User: A binder for this site has two jobs at once. It must cover a greasy ridge on the target (I111, I115, I118) and also live with the arginines around it (R108, R114, R121, R126), while reaching a loop rich in proline and glycine, T48 to F54. The target is the Activator of Hsp90 ATPase homologue 1/2-like C-terminal domain-containing protein from Planctomycetota.
Target sequence: MTCLRVERVYPHPRELLWRALTERELLGRWLMPNDFEPVVGHRFTFRTEPGPGFDGIVHCEVLELVEGQRLRIRWVGGPIDTEVTFSLSDTEGGTRLVVEQTGFRGLRAWIVARILAIGNRSIYGRRLPALLDSMDTDDATVGDSNDPDCMTREQSLWERLLGLLSNRR
Parent sequence, a 66-residue minibinder: MSSKEINKGLRIIYDRLAFLKKKGMSEEEVDFIYFSVVIALKSGSPKYLREVLKEIKKIEKEIDNQ

Structure prediction before any mutation:
Amino acid sequence: MTCLRVERVYPHPRELLWRALTERELLGRWLMPNDFEPVVGHRFTFRTEPGPGFDGIVHCEVLELVEGQRLRIRWVGGPIDTEVTFSLSDTEGGTRLVVEQTGFRGLRAWIVARILAIGNRSIYGRRLPALLDSMDTDDATVGDSNDPDCMTREQSLWERLLGLLSNRR
Amino acid sequence: MSSKEINKGLRIIYDRLAFLKKKGMSEEEVDFIYFSVVIALKSGSPKYLREVLKEIKKIEKEIDNQ
Repeated sequence: MTCLRVERVYPHPRELLWRALTERELLGRWLMPNDFEPVVGHRFTFRTEPGPGFDGIVHCEVLELVEGQRLRIRWVGGPIDTEVTFSLSDTEGGTRLVVEQTGFRGLRAWIVARILAIGNRSIYGRRLPALLDSMDTDDATVGDSNDPDCMTREQSLWERLLGLLSNRR
Repeated sequence: MSSKEINKGLRIIYDRLAFLKKKGMSEEEVDFIYFSVVIALKSGSPKYLREVLKEIKKIEKEIDNQ
């Protein structure tokens, strides 16, 4: 059974990481809008806009909760029915987070690894650190768009999308 | 970029991924990759979206080489 694992050290207290994992509003800032509650057995969703072939909803359930240490959730989105475990521990550089995801039935491991590595780098390498930095400094204005002309960039990305699809010839 | 343009692009991506089923990609794999594109697009990060699209192209090439 395919298992994906991310391990990163954040220069922040474990309690701050725990808040980012278990407070609905914080989860919404670095991951997705949701109705999470830190109660074992609580069923909740992550929601994004629907599109062709996808209703935009990830169905979840809190499976295990050990205060300040471990959160395990069921994560059901489209064809995947997986468990995600977030584990926190103290370390010299701050707090170590280990994220493990298991249960990728019907998916080839090399495909899962290629796709999830991108999202994992963005989420755990950029969005979560940015949130944590803003909480530690009380800076609520952390934006991660480095581009003063984002609209032009998005149109360019659509042209590149069309080019990528046509390059298949 | 308007919501209408975004949904049109997502339709193109979805149709491309559905075509890959003819080349051996499972329905589950198509849905998984499509979901990843939606998340990348909604993140508001052009870099993230570019990286996902590049990996899709690499996956397509590897399936063709099978």
How does the parent sequence handle that mix?

Model: With greasy side chains in the middle and acids around them. The binder's F32, I33 and I59 lie against the ridge, its F35 and Y34 reach the loop, and its E29, E51, E55 and E62 pair with target arginines. L49, L53 and I13 touch a second greasy stretch near the target's C-terminus, around L157, L161 and L164. Nobody has measured any of this: the structures are modelled, and so is every statement about which mutant binds better.

User: Describe how a mutant with M25L, in the loop before helix 2, and V52I, in helix 3, is predicted to bind compared with the parent sequence.

Model: It is predicted to bind just as the parent does, so the parent stays unchanged. M25 only grazes the target's R108 and I111, and L25 does the same. V52 sits on the target's I118, and so does I52. Both mutations swap one greasy side chain for another of similar size, which probably explains the tie.

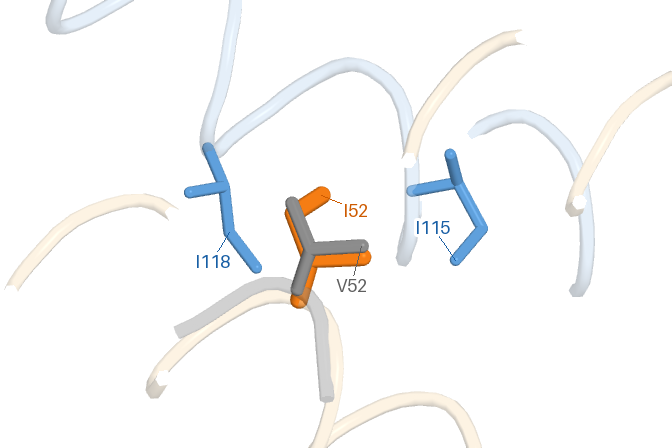
Close-up of V52I near target residues I115 and I118, with the old side chain in gray, the new one in orange and the target in blue. Each close-up shows one of several predicted models, with close polar atoms joined by dashes; some don't hold up in repeat predictions, and the text doesn't count them.

User: Would L53Y, in helix 3, tighten or loosen the predicted grip on the target?

Model: Neither, likely; the computed result is about level and the parent is kept. L53 packs against the target's L161 and L164, while Y53 lies on L165 instead. The binder also shifts: F35 gains G77 and G78, and P46 gains W158, but R11 loses P52, I12 loses L162 and I13 loses L161. The gains and losses plausibly cancel.

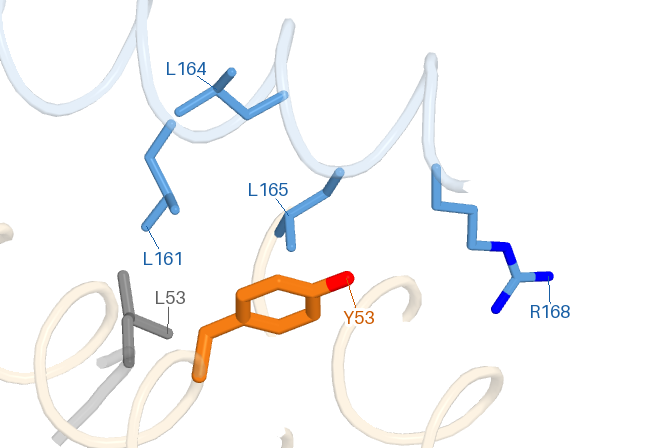
Close-up of L53Y, with target residues L161, L164, L165 and R168 drawn.

User: I would appreciate it if you could let me know whether I33N, in helix 2, combined with S45N, in the loop before helix 3, tends to improve or spoil predicted binding.

Model: It tends to spoil it, and by a large margin in the predictions, so the parent stands. I33 rests on the target's I111 and I115, in the middle of the ridge, and S45 hydrogen-bonds to R126. With both changed, the model no longer settles on a trustworthy placement, so there are no new contacts to read. A polar asparagine facing two isoleucines is a likely cause, but the pair was changed together and S45N may share the blame.

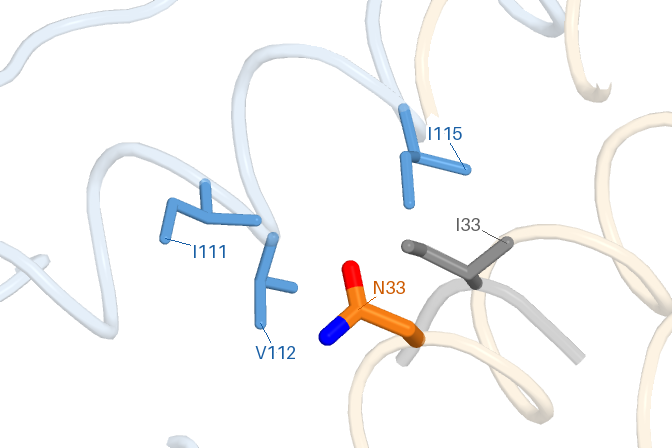
Close-up of I33N, with target residues I111, V112 and I115 drawn.

User: Would L49Y, in helix 3, be a step backward for this binder?

Model: Yes, predicted binding worsens, and the parent keeps its L49. That leucine touches the target's L157. The tyrosine reaches more, namely W158, L161 and L165, but the binder moves with it. I12 lets go of L162, I13 of L161 and R16 of L165, while F32 picks up F104. The larger ring may win its own contacts at the expense of its neighbours in helix 1.

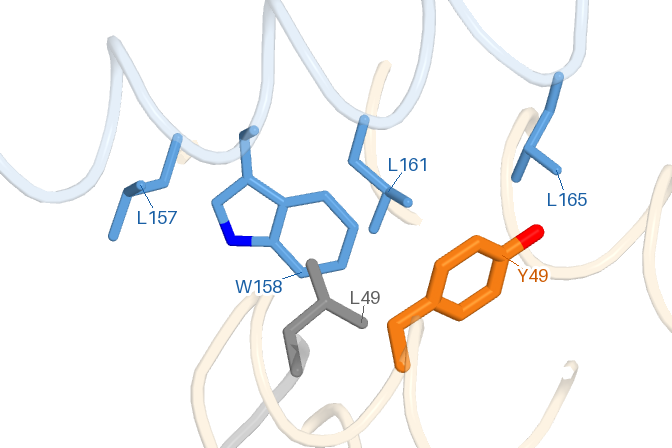
Close-up of L49Y, with target residues L157, W158, L161 and L165 drawn.

User: Which direction does predicted binding move with M25L on its own?

Model: Downward, so M25 stays in the parent. Locally this looks odd, because L25 sits more firmly on the target's R108 and I111 than M25 does. Elsewhere the shifted binder loses I13 on L161, R16 on L165, and the hydrogen bond from E29 to the backbone of R108. Those losses may outweigh the local gain. M25L together with V52I came out level, so V52I may offset some of the harm.

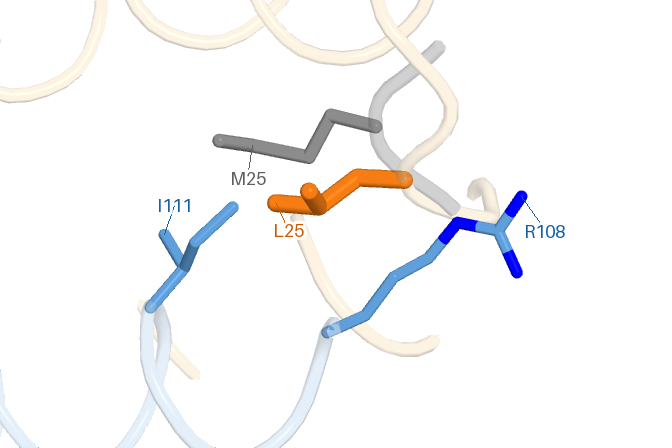
Close-up of M25L, the old binder laid onto the new pose, with target residues R108 and I111 drawn.

User: Describe how a mutant carrying F32N, in helix 2, and V52I, in helix 3, is predicted to bind compared with the parent sequence.

Model: It is predicted to bind more tightly, and both mutations are carried forward into a new parent. F32 covers a broad greasy area of the target: I80, L107, V112, I115 and L116. N32 gives that up and touches only P79. I52 now reaches I115 as well as I118, and in the shifted pose S36 packs on V112 and I115 while F35 gains G77. Some contacts go, including I13 on L161 and E28 on P79. The new pose perhaps covers the ridge in another way, but nothing here separates the two mutations.

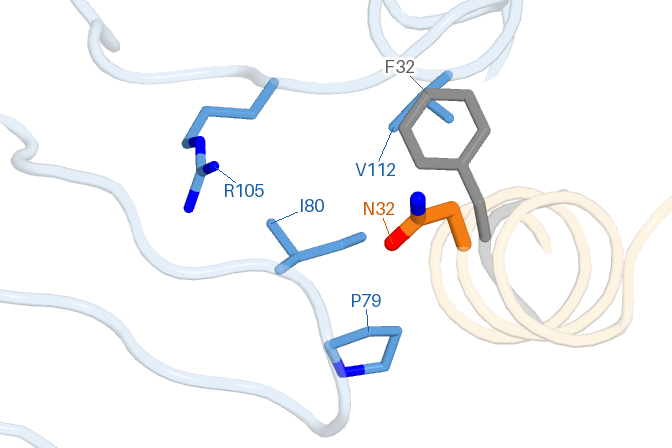
Close-up of F32N, the old binder laid onto the new pose, with target residues P79, I80, R105 and V112 drawn.

User: Would I59D, in helix 3, tighten or loosen the predicted grip of this new parent?

Model: Loosen it, severely, according to the model; I59 stays. In the parent, I59 packs on the target's I111. D59 still touches I111 and adds a salt bridge with R108, which sounds attractive. I63 also gains R108, while E29 loses L107. The likely problem is a charged group placed against a greasy isoleucine, a cost the new salt bridge doesn't seem to repay.

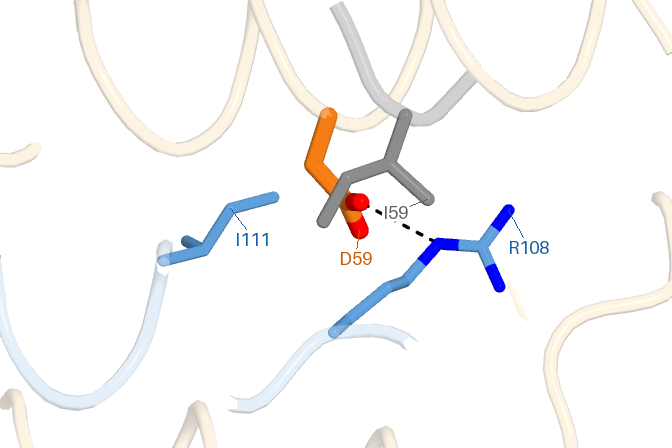
Close-up of I59D, with target residues R108 and I111 drawn.

User: I would appreciate it if you could let me know whether F35H, in helix 2, with I59W, in helix 3, tends to improve or spoil predicted binding.

Model: It tends to spoil it, again by a wide margin, and neither mutation is kept. F35 packs on the target's F54, G77 and I80. H35 keeps F54 and G77, adds G78 and P79, and hydrogen-bonds to the backbone of G53, but no longer packs on I80. W59 holds I111 and adds R108. By contact alone the mutant looks well supplied, so the contacts don't explain the size of the drop. Histidine is more polar than phenylalanine, which may hurt here, though I59W can't be cleared.

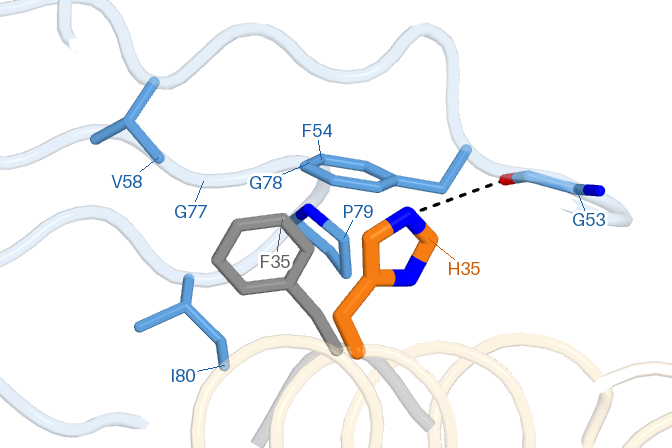
Close-up of F35H, with target residues G53, F54, V58, G77, G78, P79 and I80 drawn.

User: Would E5F, in helix 1, together with A40L, in helix 2, be a step backward?

Model: No, more like standing still in the predictions, and the parent is unchanged. Position 5 has no steady contact with the target, as glutamate or as phenylalanine. A40 packs on the target's I115, and the longer L40 reaches I118 too. The pose shifts, so I39 gains F54 and G77, and the backbone of K42 hydrogen-bonds to T48, but F35 loses G77, S36 loses V112 and E29 loses L107. More grease on the ridge seems to be paid for nearby.

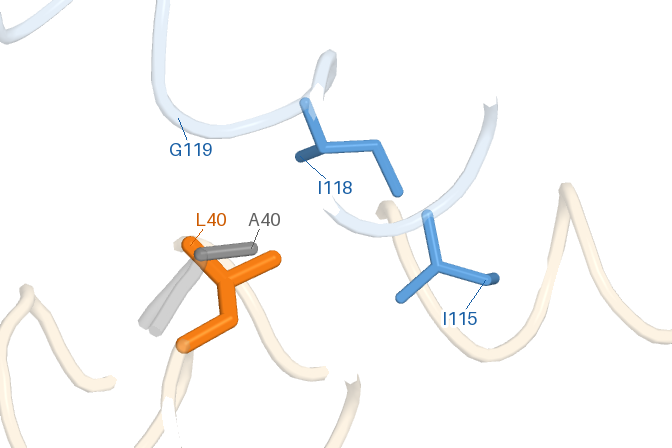
Close-up of A40L, with target residues I115, I118 and G119 drawn.

User: Which direction does predicted binding move if L49Y is tried again, now in the parent with N32 and I52?

Model: Upward this time, and Y49 joins N32 and I52 in the parent. In this pose neither L49 nor Y49 has a steady contact with the target, so the contacts don't explain the gain. The same mutation was predicted to hurt in the starting sequence, where L49 sat on L157. The value of a side chain here evidently depends on the sequence and pose around it.

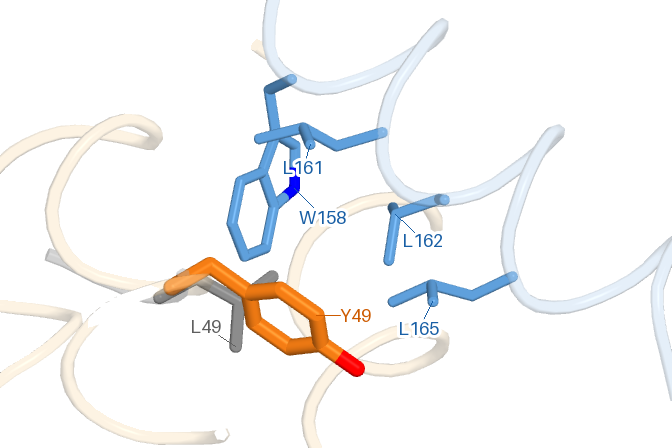
Close-up of L49Y in the updated parent, with target residues W158, L161, L162 and L165 drawn.

User: Describe how a mutant with K47S and I56L, both in helix 3, is predicted to bind compared with the parent sequence.

Model: It is predicted to bind far more weakly, so K47 and I56 remain. K47 sits near the target's R126, positive beside positive, and S47 has no steady contact at all. Removing that repulsion might be expected to help, so the contacts leave the result unexplained. L56 grazes I115 just as I56 does. Elsewhere, D31 loses P79 and E62 loses its salt bridge with R108. The pair alone can't say which mutation matters.

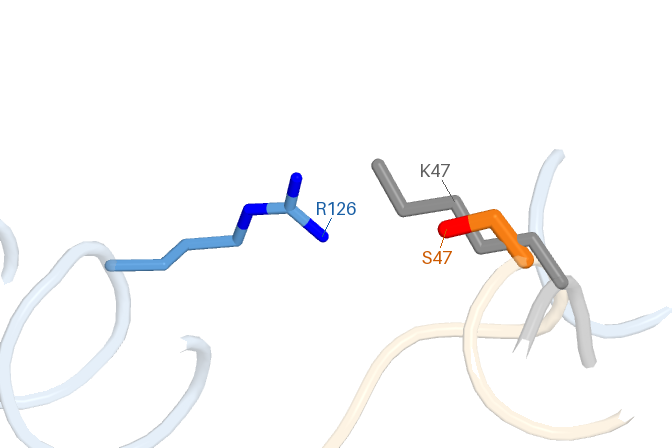
Close-up of K47S from the mutant that also carries I56L, with target residue R126 drawn.

User: Would I12A, in helix 1, plus F35K, in helix 2, tighten or loosen the predicted grip?

Model: Loosen it, by a large amount in the model, and the parent keeps both residues. Position 12 makes no steady contact before or after. F35 packs on the target's F54 and G77; K35 instead touches G53 and P79 and hydrogen-bonds to the backbone of G53. In the shifted pose S3 loses its hydrogen bond to E49, and R11 loses P52. Swapping an aromatic ring for a charged chain beside F54 is a plausible cause, though I12A came along with it.

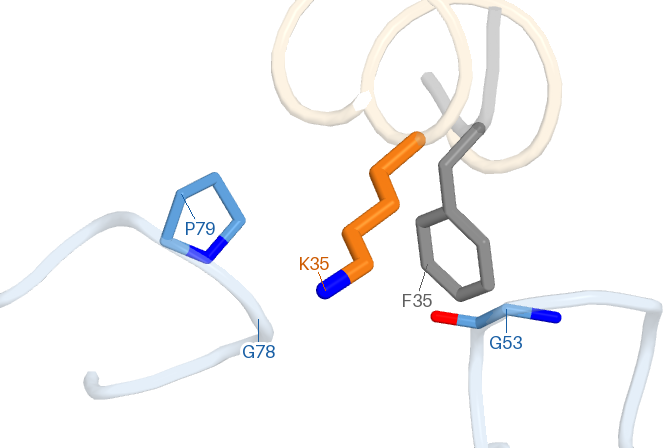
Close-up of F35K, the old binder laid onto the new pose, with target residues G53, G78 and P79 drawn.

User: I would appreciate it if you could let me know whether K8P, in helix 1, with K42R, at the end of helix 2, tends to improve or spoil predicted binding.

Model: It tends to spoil it, and the parent is kept. Position 8 has no steady contact with the target either way. K42 packs on T48, while R42 adds E49 and hydrogen-bonds to the backbone of E49 and P50. The interface therefore looks richer, not poorer. Proline fits badly inside a helix, so K8P may disturb the binder's own fold, but this mutant doesn't isolate it.

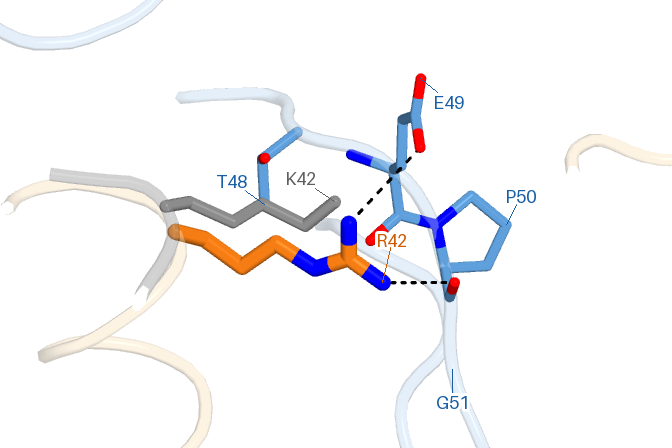
Close-up of K42R from the mutant that also carries K8P, with target residues T48, E49, P50 and G51 drawn.

User: Would M25D, in the loop before helix 2, with Y49I, in helix 3, be a step backward?

Model: Yes, predicted binding worsens greatly, and M25 and Y49 stay. M25 packs on the target's R108. D25 has no steady contact, even though its negative charge might be expected to suit an arginine. Position 49 shows none with either residue. I33 and I63 both gain R108, without rescuing the mutant. Losing the methionine's contact may contribute, but the two mutations can't be told apart.

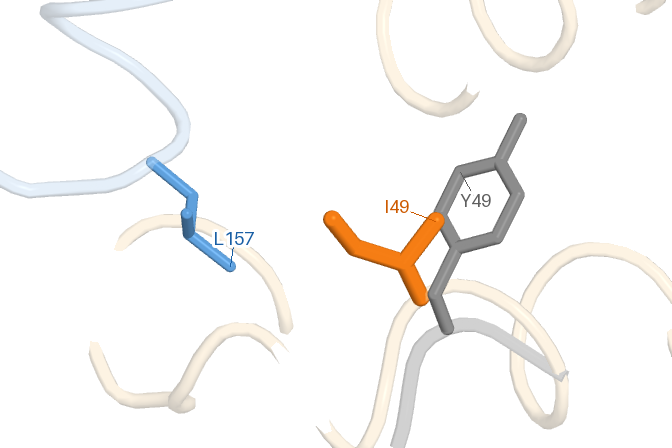
Close-up of Y49I, the old binder laid onto the new pose, with target residue L157 drawn.

User: Which direction does predicted binding move with G9L, in helix 1, and Y48H, in helix 3?

Model: Downward, so neither is adopted. Position 9 makes no steady contact before or after. Y48 packs on the target's I118, R121 and S122; H48 keeps I118 and S122, hydrogen-bonds to the backbone of I118, and loses R121. D31 also loses P79. The smaller ring probably covers less of the target, but G9L may matter too.

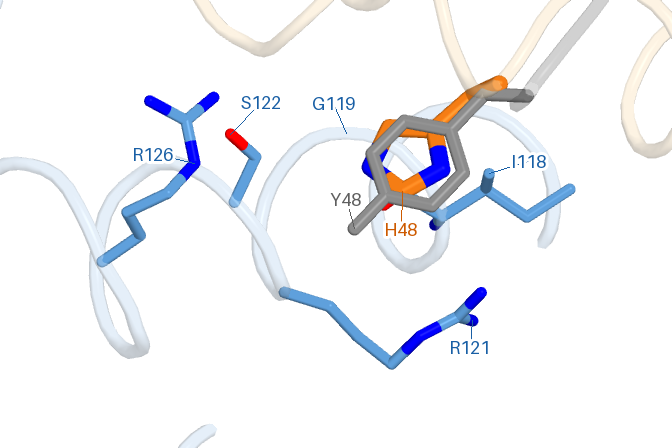
Close-up of Y48H, with target residues I118, G119, R121, S122 and R126 drawn.

User: Describe how K47S alone is predicted to bind compared with the parent sequence.

Model: It is predicted to bind far more weakly, and K47 stays. So this mutation is enough for a large predicted loss without I56L. The puzzle remains: S47 takes a positive charge away from R126, and the mutant even gains contacts, with E5 on W158, Y49 on L161, and Y48 hydrogen-bonded to the backbone of S122. Nothing in the contacts accounts for the drop.

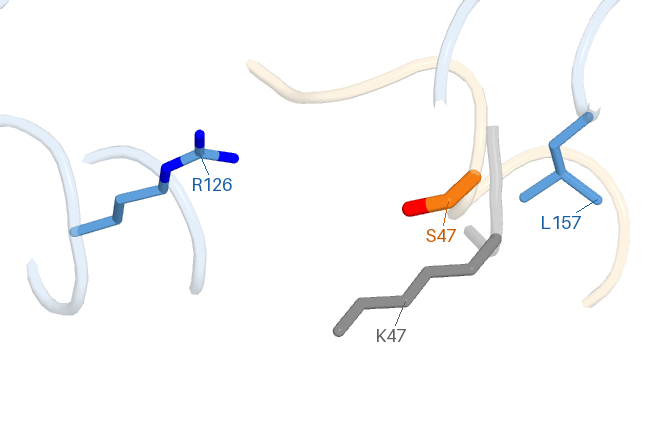
Close-up of K47S as a single mutation, with target residues R126 and L157 drawn.

User: Would I56V, in helix 3, tighten or loosen the predicted grip?

Model: Neither, likely, so the parent keeps I56. That isoleucine only grazes the target's I115, and the slightly shorter V56 has no steady contact. D31 also loses P79. Since I56 contributes so little contact, trimming it plausibly costs little.

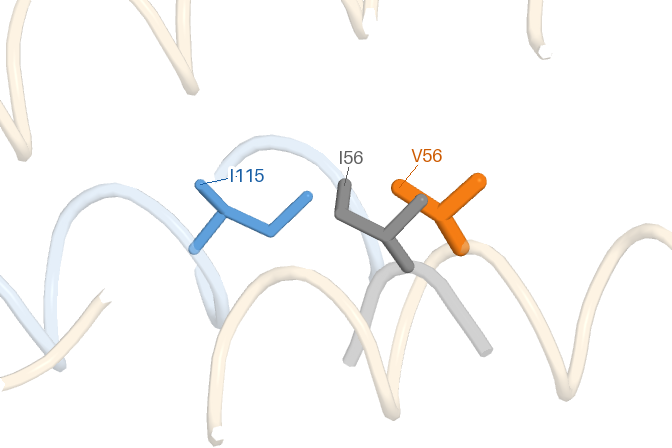
Close-up of I56V, with target residue I115 drawn.

User: I would appreciate it if you could let me know whether K42R, without K8P, tends to improve or spoil predicted binding.

Model: Seems to do neither, and K42 stays in the parent. R42 keeps T48, packs on E49, forms a salt bridge with it, and hydrogen-bonds to the backbone of E49 and P50. Why these additions bring no predicted gain isn't clear from the contacts. The tie does suggest that K8P, alone or in combination, lies behind the weaker double mutant.

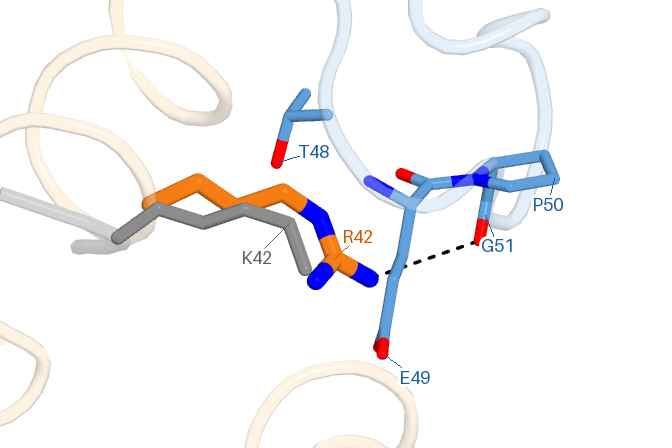
Close-up of K42R as a single mutation, with target residues T48, E49, P50 and G51 drawn.

User: Which sequence stands as the best after all of these, and how does it differ from the start?

Model: The parent as it now stands, with F32N, L49Y and V52I. It is predicted to bind far better than the starting sequence.
Best sequence: MSSKEINKGLRIIYDRLAFLKKKGMSEEEVDNIYFSVVIALKSGSPKYYREILKEIKKIEKEIDNQ

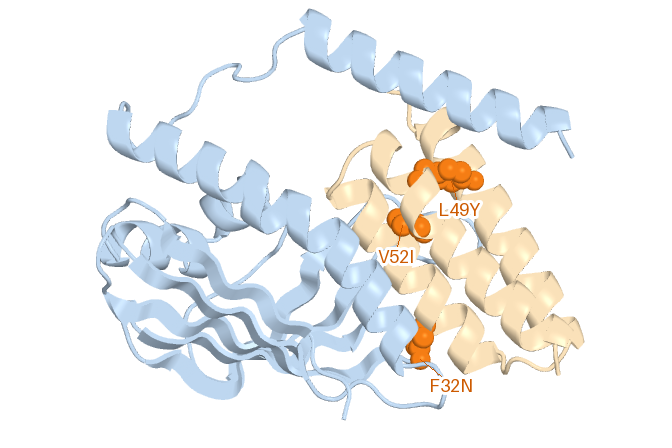
The whole complex, target in pale blue and binder in pale orange, with the side chains that differ from the start shown as orange spheres.

User: So what does this target want from a binder?

Model: The predictions favor a greasy centre with a charged rim. Position 59 needs a greasy side chain against the target's I111: aspartate there is costly even with a salt bridge to R108. Position 33 probably wants the same, though I33N was tested only alongside S45N. Position 52 suits isoleucine, which reaches I115 and I118, but its benefit was never separated from that of F32N.

Position 35 appears to want phenylalanine, beside F54 and G77. Histidine and lysine both accompany large losses, each with a second mutation present. Y48 looks worth keeping on I118, R121 and S122, with similar doubt.

Around the rim, the acids E29, E51, E55 and E62 pair with R108, R121, R114 and R108 again; that matches the target's charge, although none of them was varied. K47 should stay, for reasons the contacts don't show. At position 42, lysine and arginine serve equally well near T48 and E49.

The things to avoid are charge against the ridge, polar swaps at its centre, and probably proline within helix 1. Position 25 favors methionine over leucine in the starting sequence, and aspartate there is suspect. Finally, a verdict belongs to its background: L49Y is predicted to hurt the starting sequence and to help once N32 and I52 are in place, so a rejected mutation can merit a second look after the pose changes.